Client: What chemical problem does this site pose? The target is a HicB-like antitoxin domain-containing protein from Ligilactobacillus, and the binder is a 93-residue miniprotein.

Target: MEETFVAYPIVITPEKNNEYYQYLVFLPDFGTYCQANSIIEALRVAVKFIRDYALTNELPPMKLELPHSIGEQLVTFVNLEMSN

Starting binder: NELDKLLPVIKGSDKMIRQVIKDIGREAGEKYLNEKYPGLNIKVKSVKVIKARKDKDNPDILIVEATVVARGEEYDLEASFDFSTYELAAREL

Here is the predicted structure of the unmutated complex.
């Protein structure tokens, strides 16, 4: 069994007028949002979502294309190791 | 941009990149202090970043040297975040 790495883009948007969370985390290939109170937490919640998603679903195709950053968004890949 | 060299594949403002570095110092510092002093629910009140660099042996690890303030005390810490495992660690200097 060989290990594989997958990568997906995420878009982190500061929500400076929100009292419940500081960042909105968008996962475009999954069509979903997560919430976070720090940028480090944003990375972790995105990876956790993808890992949990992979338990019961086939992962979307990797496009390996980073969306453009708009305003104060932070855009990055999150990487995870998948066992098969 | 010198800050772009510290993070592998991130697009964002210098402000947001600096916030990542501060978040590493704060959160690794809180983890360290609460492991060292369990039961106190220690919160870091401020972070002064001294420098940040990639680890020489593992480019996925960002090392942040910082002074954190908690419970009225200063702690000089070397904090790290591994972008491949998303693990935080710190040690006192």
């Amino acid at each position: 069994m060989e290990e594989t790495f997958v990568a997906y883009p995420i878009v982190i948007t500061p929500e400076k007028n929100n009292e419940y969370y500081q960042y909105l985390v968008f996962l475009p290939d999954f069509g979903t949002y997560c919430q976070a109170n720090s940028i480090i937490e944003a990375l972790r919640v995105a990876v956790k979502f993808i890992r949990d998603y992979a338990l019961t679903n086939e992962l979307p195709p990797m496009k390996l294309e980073l969306p453009h950053s708009i305003g104060e968004q932070l855009v990055t890949f999150v990487n995870l190791e998948m066992s098969n | 941009n010198e800050l772009d060299k510290l993070l592998p594949v991130i697009k964002g403002s210098d402000k947001m990149i600096r916030q990542v570095i501060k978040d590493i110092g704060r959160e690794a510092g809180e983890k360290y202090l609460n492991e060292k002093y369990p039961g106190l629910n220690i919160k870091v009140k401020s972070v002064k970043v001294i420098k940040a660099r990639k680890d020489k042996d593992n480019p996925d690890i960002l090392i942040v040297e910082a002074t954190v303030v908690a419970r009225g005390e200063e702690y000089d810490l070397e904090a790290s975040f591994d972008f491949s495992t998303y693990e935080l660690a710190a040690r006192e200097l």

Consultant: A binder has to cover greasy target side chains, including Ile39, Ile40 and Leu43 on a helix and Leu74 on a strand, while satisfying the charges and backbone groups around them. Every structure and binding outcome here is predicted rather than measured.

Client: The first round puts lysine in place of Glu27, which hydrogen-bonds to target Ser38 and touches Ile40, and arginine in place of Tyr86, which rests against target Leu43 and Val47 and hydrogen-bonds with Arg44 and Asn79. Is the binder improved?

Consultant: It appears not; predicted binding worsens. No reliable pose emerges, so contacts cannot explain the loss, and neither change can be singled out.

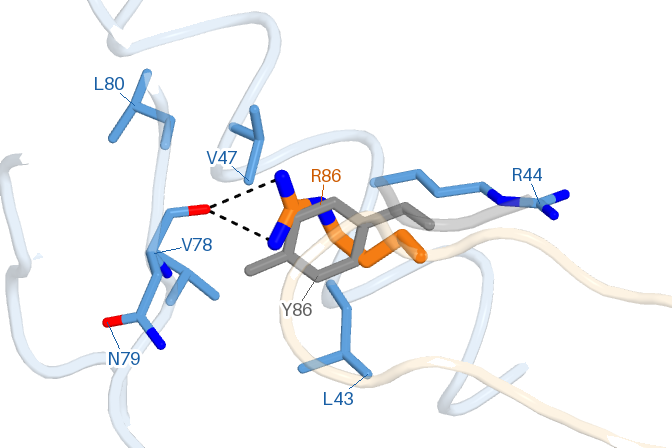
Arginine in place of Tyr86 near target Leu43, Arg44 and Val47, with the old side chain gray, the new one orange and target residues blue. Dashes in these pictures mark polar contacts in a single prediction; the description keeps to bonds found in a majority of the models.

Client: Take threonine in place of Gly12, which grazes target Ser69, Gln73 and Leu74, and leucine in place of Asp23, which hydrogen-bonds to the target's Ile39 backbone. Does the binder hold on any differently?

Consultant: Yes, it is predicted to lose much of its hold. The pose is too uncertain to read. Threonine may crowd the binder's loop, and leucine's side chain cannot hydrogen-bond, so either could contribute.

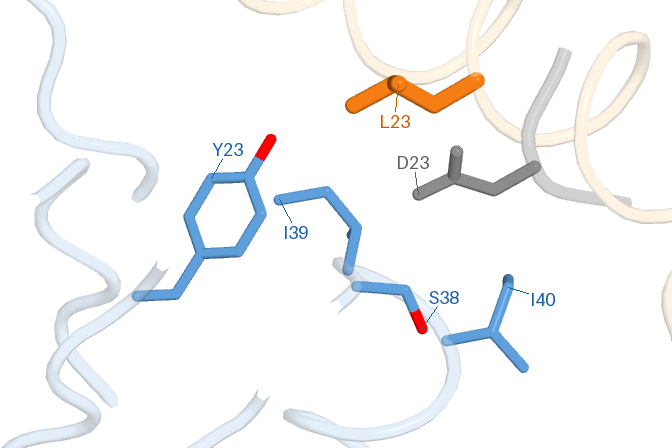
Leucine in place of Asp23, near target Ser38, Ile39 and Ile40.

Client: Which way does affinity move with serine in place of Pro8, which has no stable target contact, and alanine in place of Val20, which touches target Ile39?

Consultant: Nowhere much; predicted affinity stays put. Alanine still reaches Ile39, suggesting that a small side chain suffices. Binder Asp23 picks up target Ser38, while binder Glu27 leaves target Ile40.

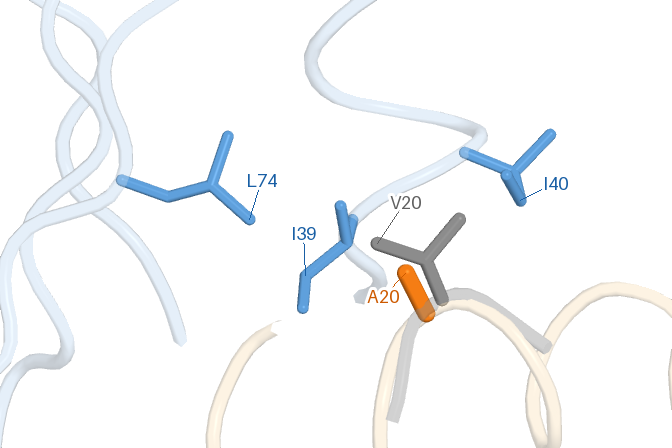
Alanine in place of Val20, near target Ile39, Ile40 and Leu74.

Client: Is glutamate in place of Lys31, a helix residue with no lasting target contact, going to make binding worse?

Consultant: No, better, by prediction, and this becomes the running best. Glu31 forms a salt bridge with target Arg44, so the gain probably comes from offering that arginine an opposite charge.

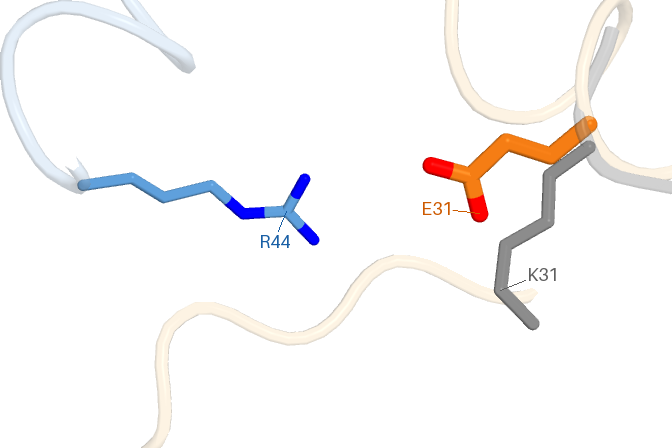
Glutamate in place of Lys31, with target Arg44.

Client: Consider glycine in place of Val9 and threonine in place of Lys11. Their backbones hydrogen-bond to target Thr76 and Val75 respectively, and the lysine touches target Leu66. Should this pair be avoided?

Consultant: Not necessarily; it is predicted to be neutral, and is not kept. The Leu66 contact goes, but both hydrogen bonds survive, plausibly because they need no particular side chain.

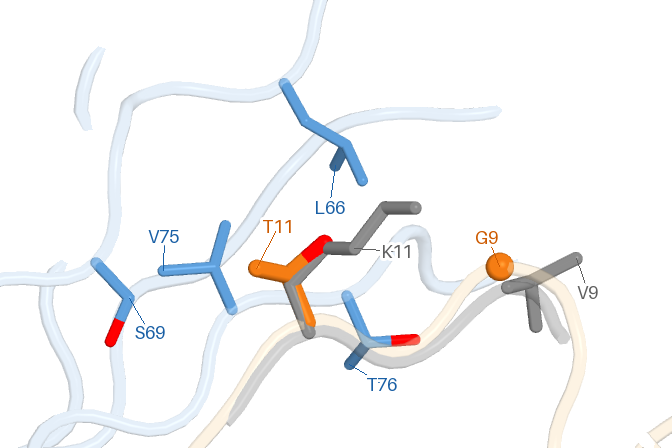
Threonine in place of Lys11 and glycine in place of Val9, near target Leu66, Val75 and Thr76.

Client: Does tryptophan in place of Ile10, which lies against target Leu74 and Thr76, leave binding unchanged?

Consultant: Yes, essentially unchanged in the model. Tryptophan covers the same residues, and binder Val9 gains contact with target Phe77. The extra bulk seems tolerated but unrewarded.

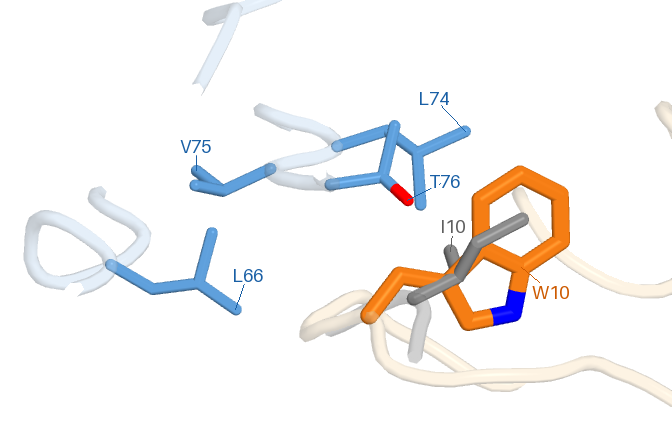
Tryptophan in place of Ile10, near target Leu74 and Thr76.

Client: Is the binder improved by leucine in place of that same Ile10, with tyrosine in place of Phe81, a strand residue touching target Ile40 and Leu43?

Consultant: It appears not; computed binding worsens. Both positions keep their partners, so the contacts offer no explanation. Tyrosine's hydroxyl might suit the greasy patch poorly, but leucine's shape could also matter.

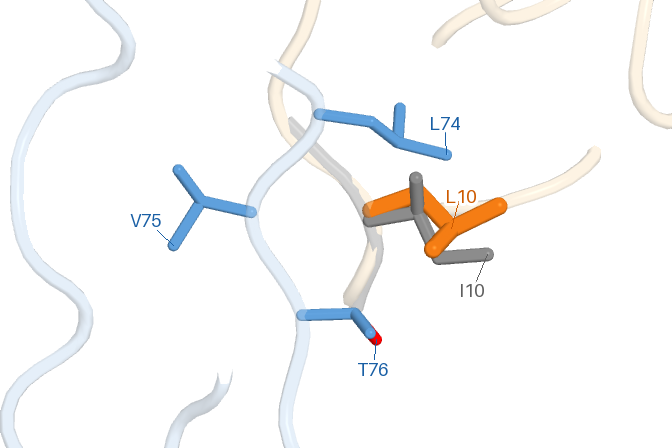
Leucine in place of Ile10, near target Leu74, Val75 and Thr76.

Client: Suppose we put leucine in place of Met16, which touches target Pro14, Ile39, Glu72 and Leu74, and asparagine in place of Ser84, which brushes target Asn79. Is the hold any different?

Consultant: Not really; it is modelled much as before. Leucine trades target Ile39 for Gln73, and asparagine still skims Asn79. Another hydrophobic side chain can apparently stand in for methionine.

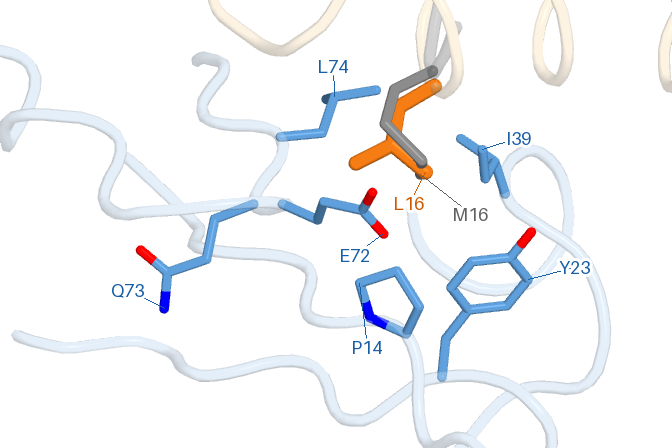
Leucine in place of Met16, near target Pro14, Ile39, Glu72 and Leu74.

Client: Where does affinity go with glycine in place of Val9, backbone-bonded to target Thr76, and valine in place of Leu62, a strand residue without a regular target contact?

Consultant: Upward, in the prediction, and both join the running best. Glycine keeps the bond and valine gains no partner, leaving the improvement unexplained. Glycine also appears in an earlier neutral pair, but neither change is tested alone.

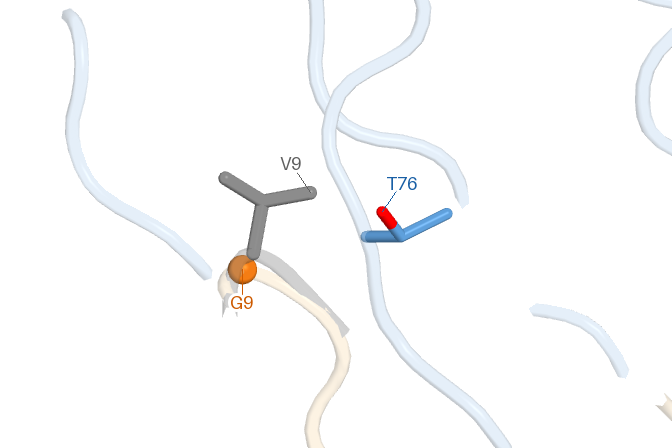
Glycine in place of Val9, with target Thr76.

Client: Will aspartate in place of Glu27, which hydrogen-bonds to target Ser38 and leans on Ile40, bind worse?

Consultant: No, it is expected to bind better, and it is carried forward. Asp27 keeps the bond but leaves Ile40, while binder Asp23 gains target Ser38 and binder Phe81 gains target Arg44. The shorter side chain may let its neighbours settle closer.

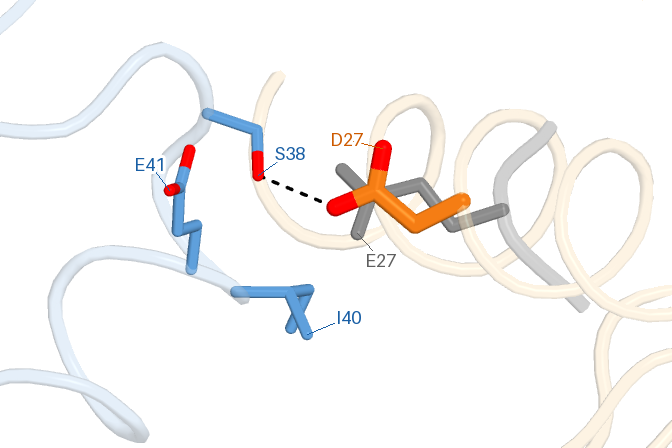
Aspartate in place of Glu27, near target Ser38, Ile40 and Glu41.

Client: Should valine in place of Gly12, the loop residue just brushing target Ser69 and Gln73, be avoided?

Consultant: Yes, predicted binding drops sharply. Valine reaches target Leu74, but binder Gly9 and Lys11 lose their backbone bonds to target Thr76 and Val75, and the contact with target Leu66 goes too. The loop probably needs glycine's small size or flexibility to lie along the target's strand.

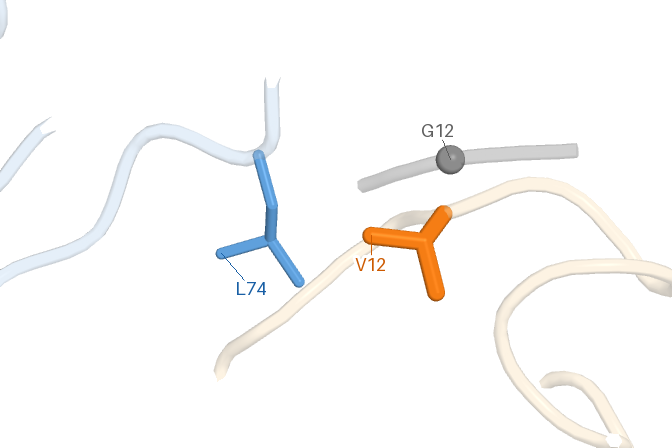
Valine in place of Gly12 near target Leu74, with the old binder laid onto the new pose.

Client: Take threonine in place of Ser13, which grazes target Gln73, and lysine in place of Ile17, which has no consistent target partner. Is binding unchanged?

Consultant: No, computed binding goes up, and both enter the running best. Threonine only skims target Gly71 and lysine finds no partner, so the contacts do not show why, or which change matters.

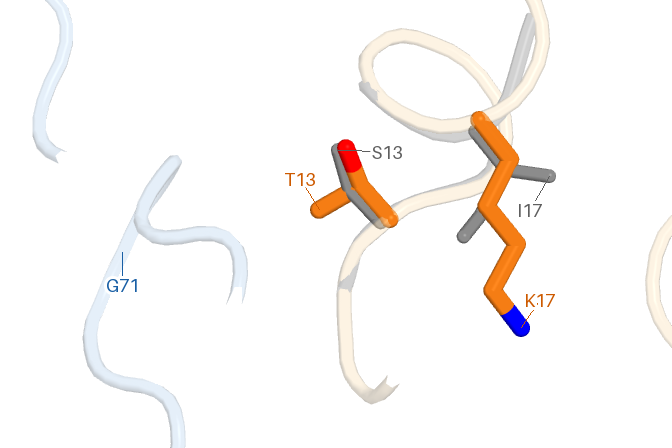
Threonine in place of Ser13 and lysine in place of Ile17, with target Gly71.

Client: Is the binder improved by asparagine in place of Asp27, the hydrogen-bond partner of target Ser38?

Consultant: It appears not; predicted binding hardly moves. Asparagine keeps the bond and touches target Ile40. A short polar side chain seems to matter more here than a negative charge.

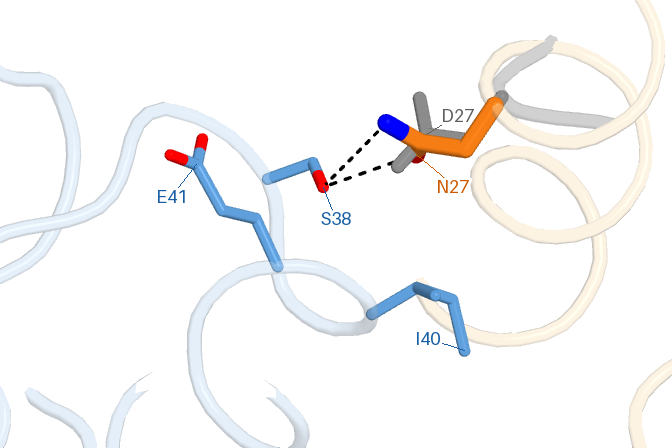
Asparagine in place of Asp27, near target Ser38, Ile40 and Glu41.

Client: Now comes asparagine in place of Asp23, which touches target Ser38 and Ile40 and bonds to the Ile39 backbone, with tyrosine in place of Leu88, which sits against target Ile40 and Arg44. Does the binder hold on differently?

Consultant: Yes, it is predicted to lose some hold. Both positions keep their contacts, but binder Met16 leaves target Ile39, and binder Glu31 loses its salt bridge to target Arg44. That broken bridge may account for the drop, though either change could be responsible.

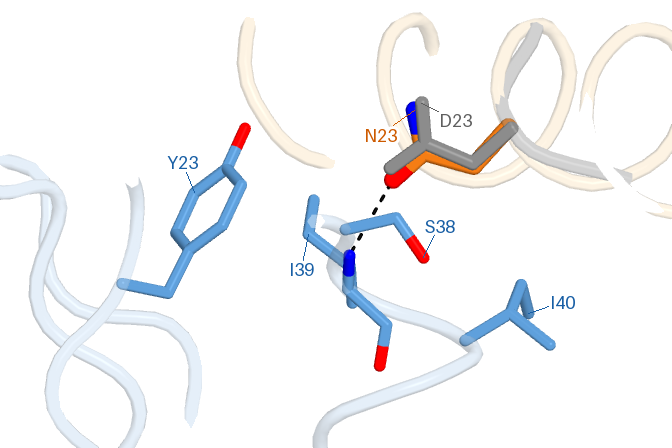
Asparagine in place of Asp23, near target Ser38, Ile39 and Ile40.

Client: Which direction does affinity take with valine in place of Gln19, which rests on target Ile39?

Consultant: Neither; modelled affinity stays about level. Valine still touches Ile39, while binder Met16 shifts from target Ile39 to Leu74. Glutamine's amide looks dispensable.

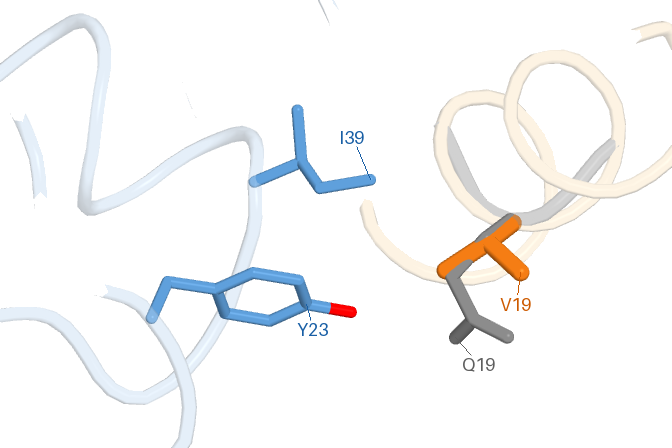
Valine in place of Gln19, near target Tyr23 and Ile39.

Client: With glutamate in place of both Lys5 and Lys45, neither in steady touch with the target, will binding be worse?

Consultant: No, it is predicted to be about equal. Neither glutamate engages the target, which probably explains why these charge reversals matter so little.

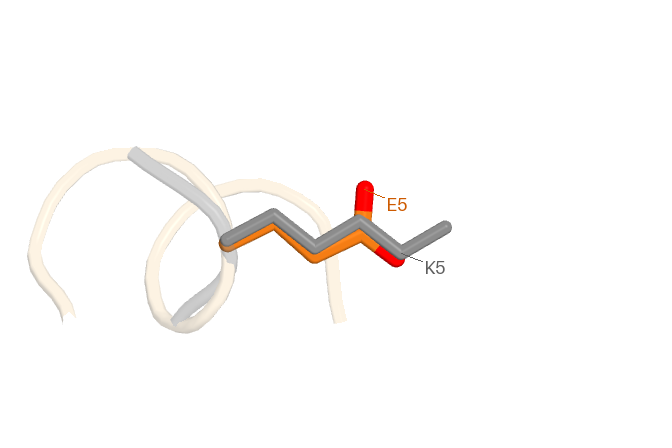
Glutamate in place of Lys5, with no target residue close enough to draw.

Client: Should we avoid isoleucine in place of Met16, which touches target Pro14, Ile39 and Glu72, together with histidine in place of Asp23, which meets target Ser38, Ile40 and the Ile39 backbone?

Consultant: Not necessarily; the pair is computed to be neutral. Isoleucine trades target Glu72 for Leu74, and histidine trades target Ile40 for Tyr23 while keeping the hydrogen bond. Binder Arg26 gains a bond to the target's Asn37 backbone, but binder Ile10 and Gln19 let go of target Thr76 and Ile39 respectively. Gains and losses may cancel.

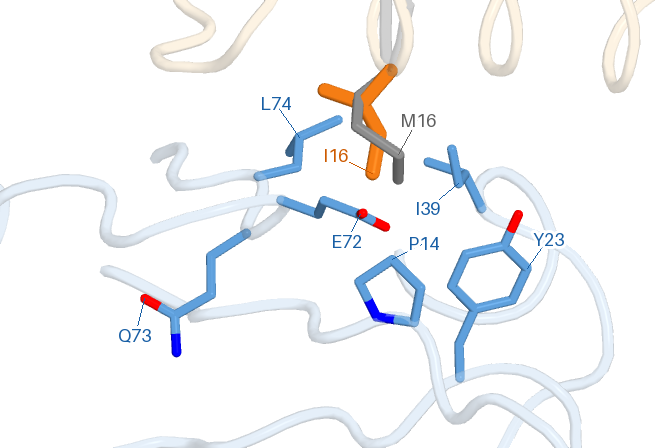
Isoleucine in place of Met16, near target Pro14, Ile39, Glu72 and Leu74.

Client: Which design is best overall?

Consultant: The one carrying Gly9, Thr13, Lys17, Asp27, Glu31 and Val62. It is predicted to bind far better than the start, with a confidently modelled interface.

Its sequence: NELDKLLPGIKGTDKMKRQVIKDIGRDAGEEYLNEKYPGLNIKVKSVKVIKARKDKDNPDIVIVEATVVARGEEYDLEASFDFSTYELAAREL

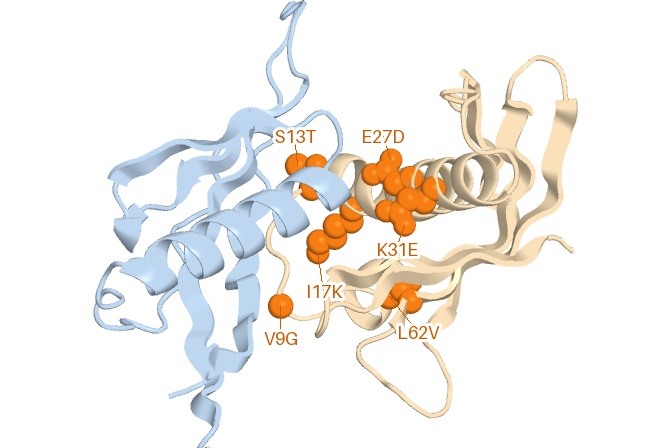
The whole final complex, with the target pale blue, the binder pale orange and side chains that differ from the start as orange spheres.

Client: So what does this target want from a binder?

Consultant: The predictions favor a loop whose backbone at positions 9 and 11 bonds to target Thr76 and Val75, with a hydrophobic residue at 10 and glycine at 12. On the binder's helix, they favor a hydrophobic residue at 16, nonpolar contact with target Ile39 and Ile40 from 19, 20 and 24, and a hydrogen-bonding side chain at 23 for the Ile39 backbone. A short polar residue at 27 suits target Ser38, and glutamate at 31 suits target Arg44. Binder Phe81, Phe83, Tyr86 and Leu88 cover the target helix around Ile40, Leu43 and Val47.

The clearest thing to avoid is a branched side chain at 12. Lysine at 27 with arginine at 86, leucine at 10 with tyrosine at 81, and asparagine at 23 with tyrosine at 88 also lower predicted binding, though that evidence applies only to the pairs.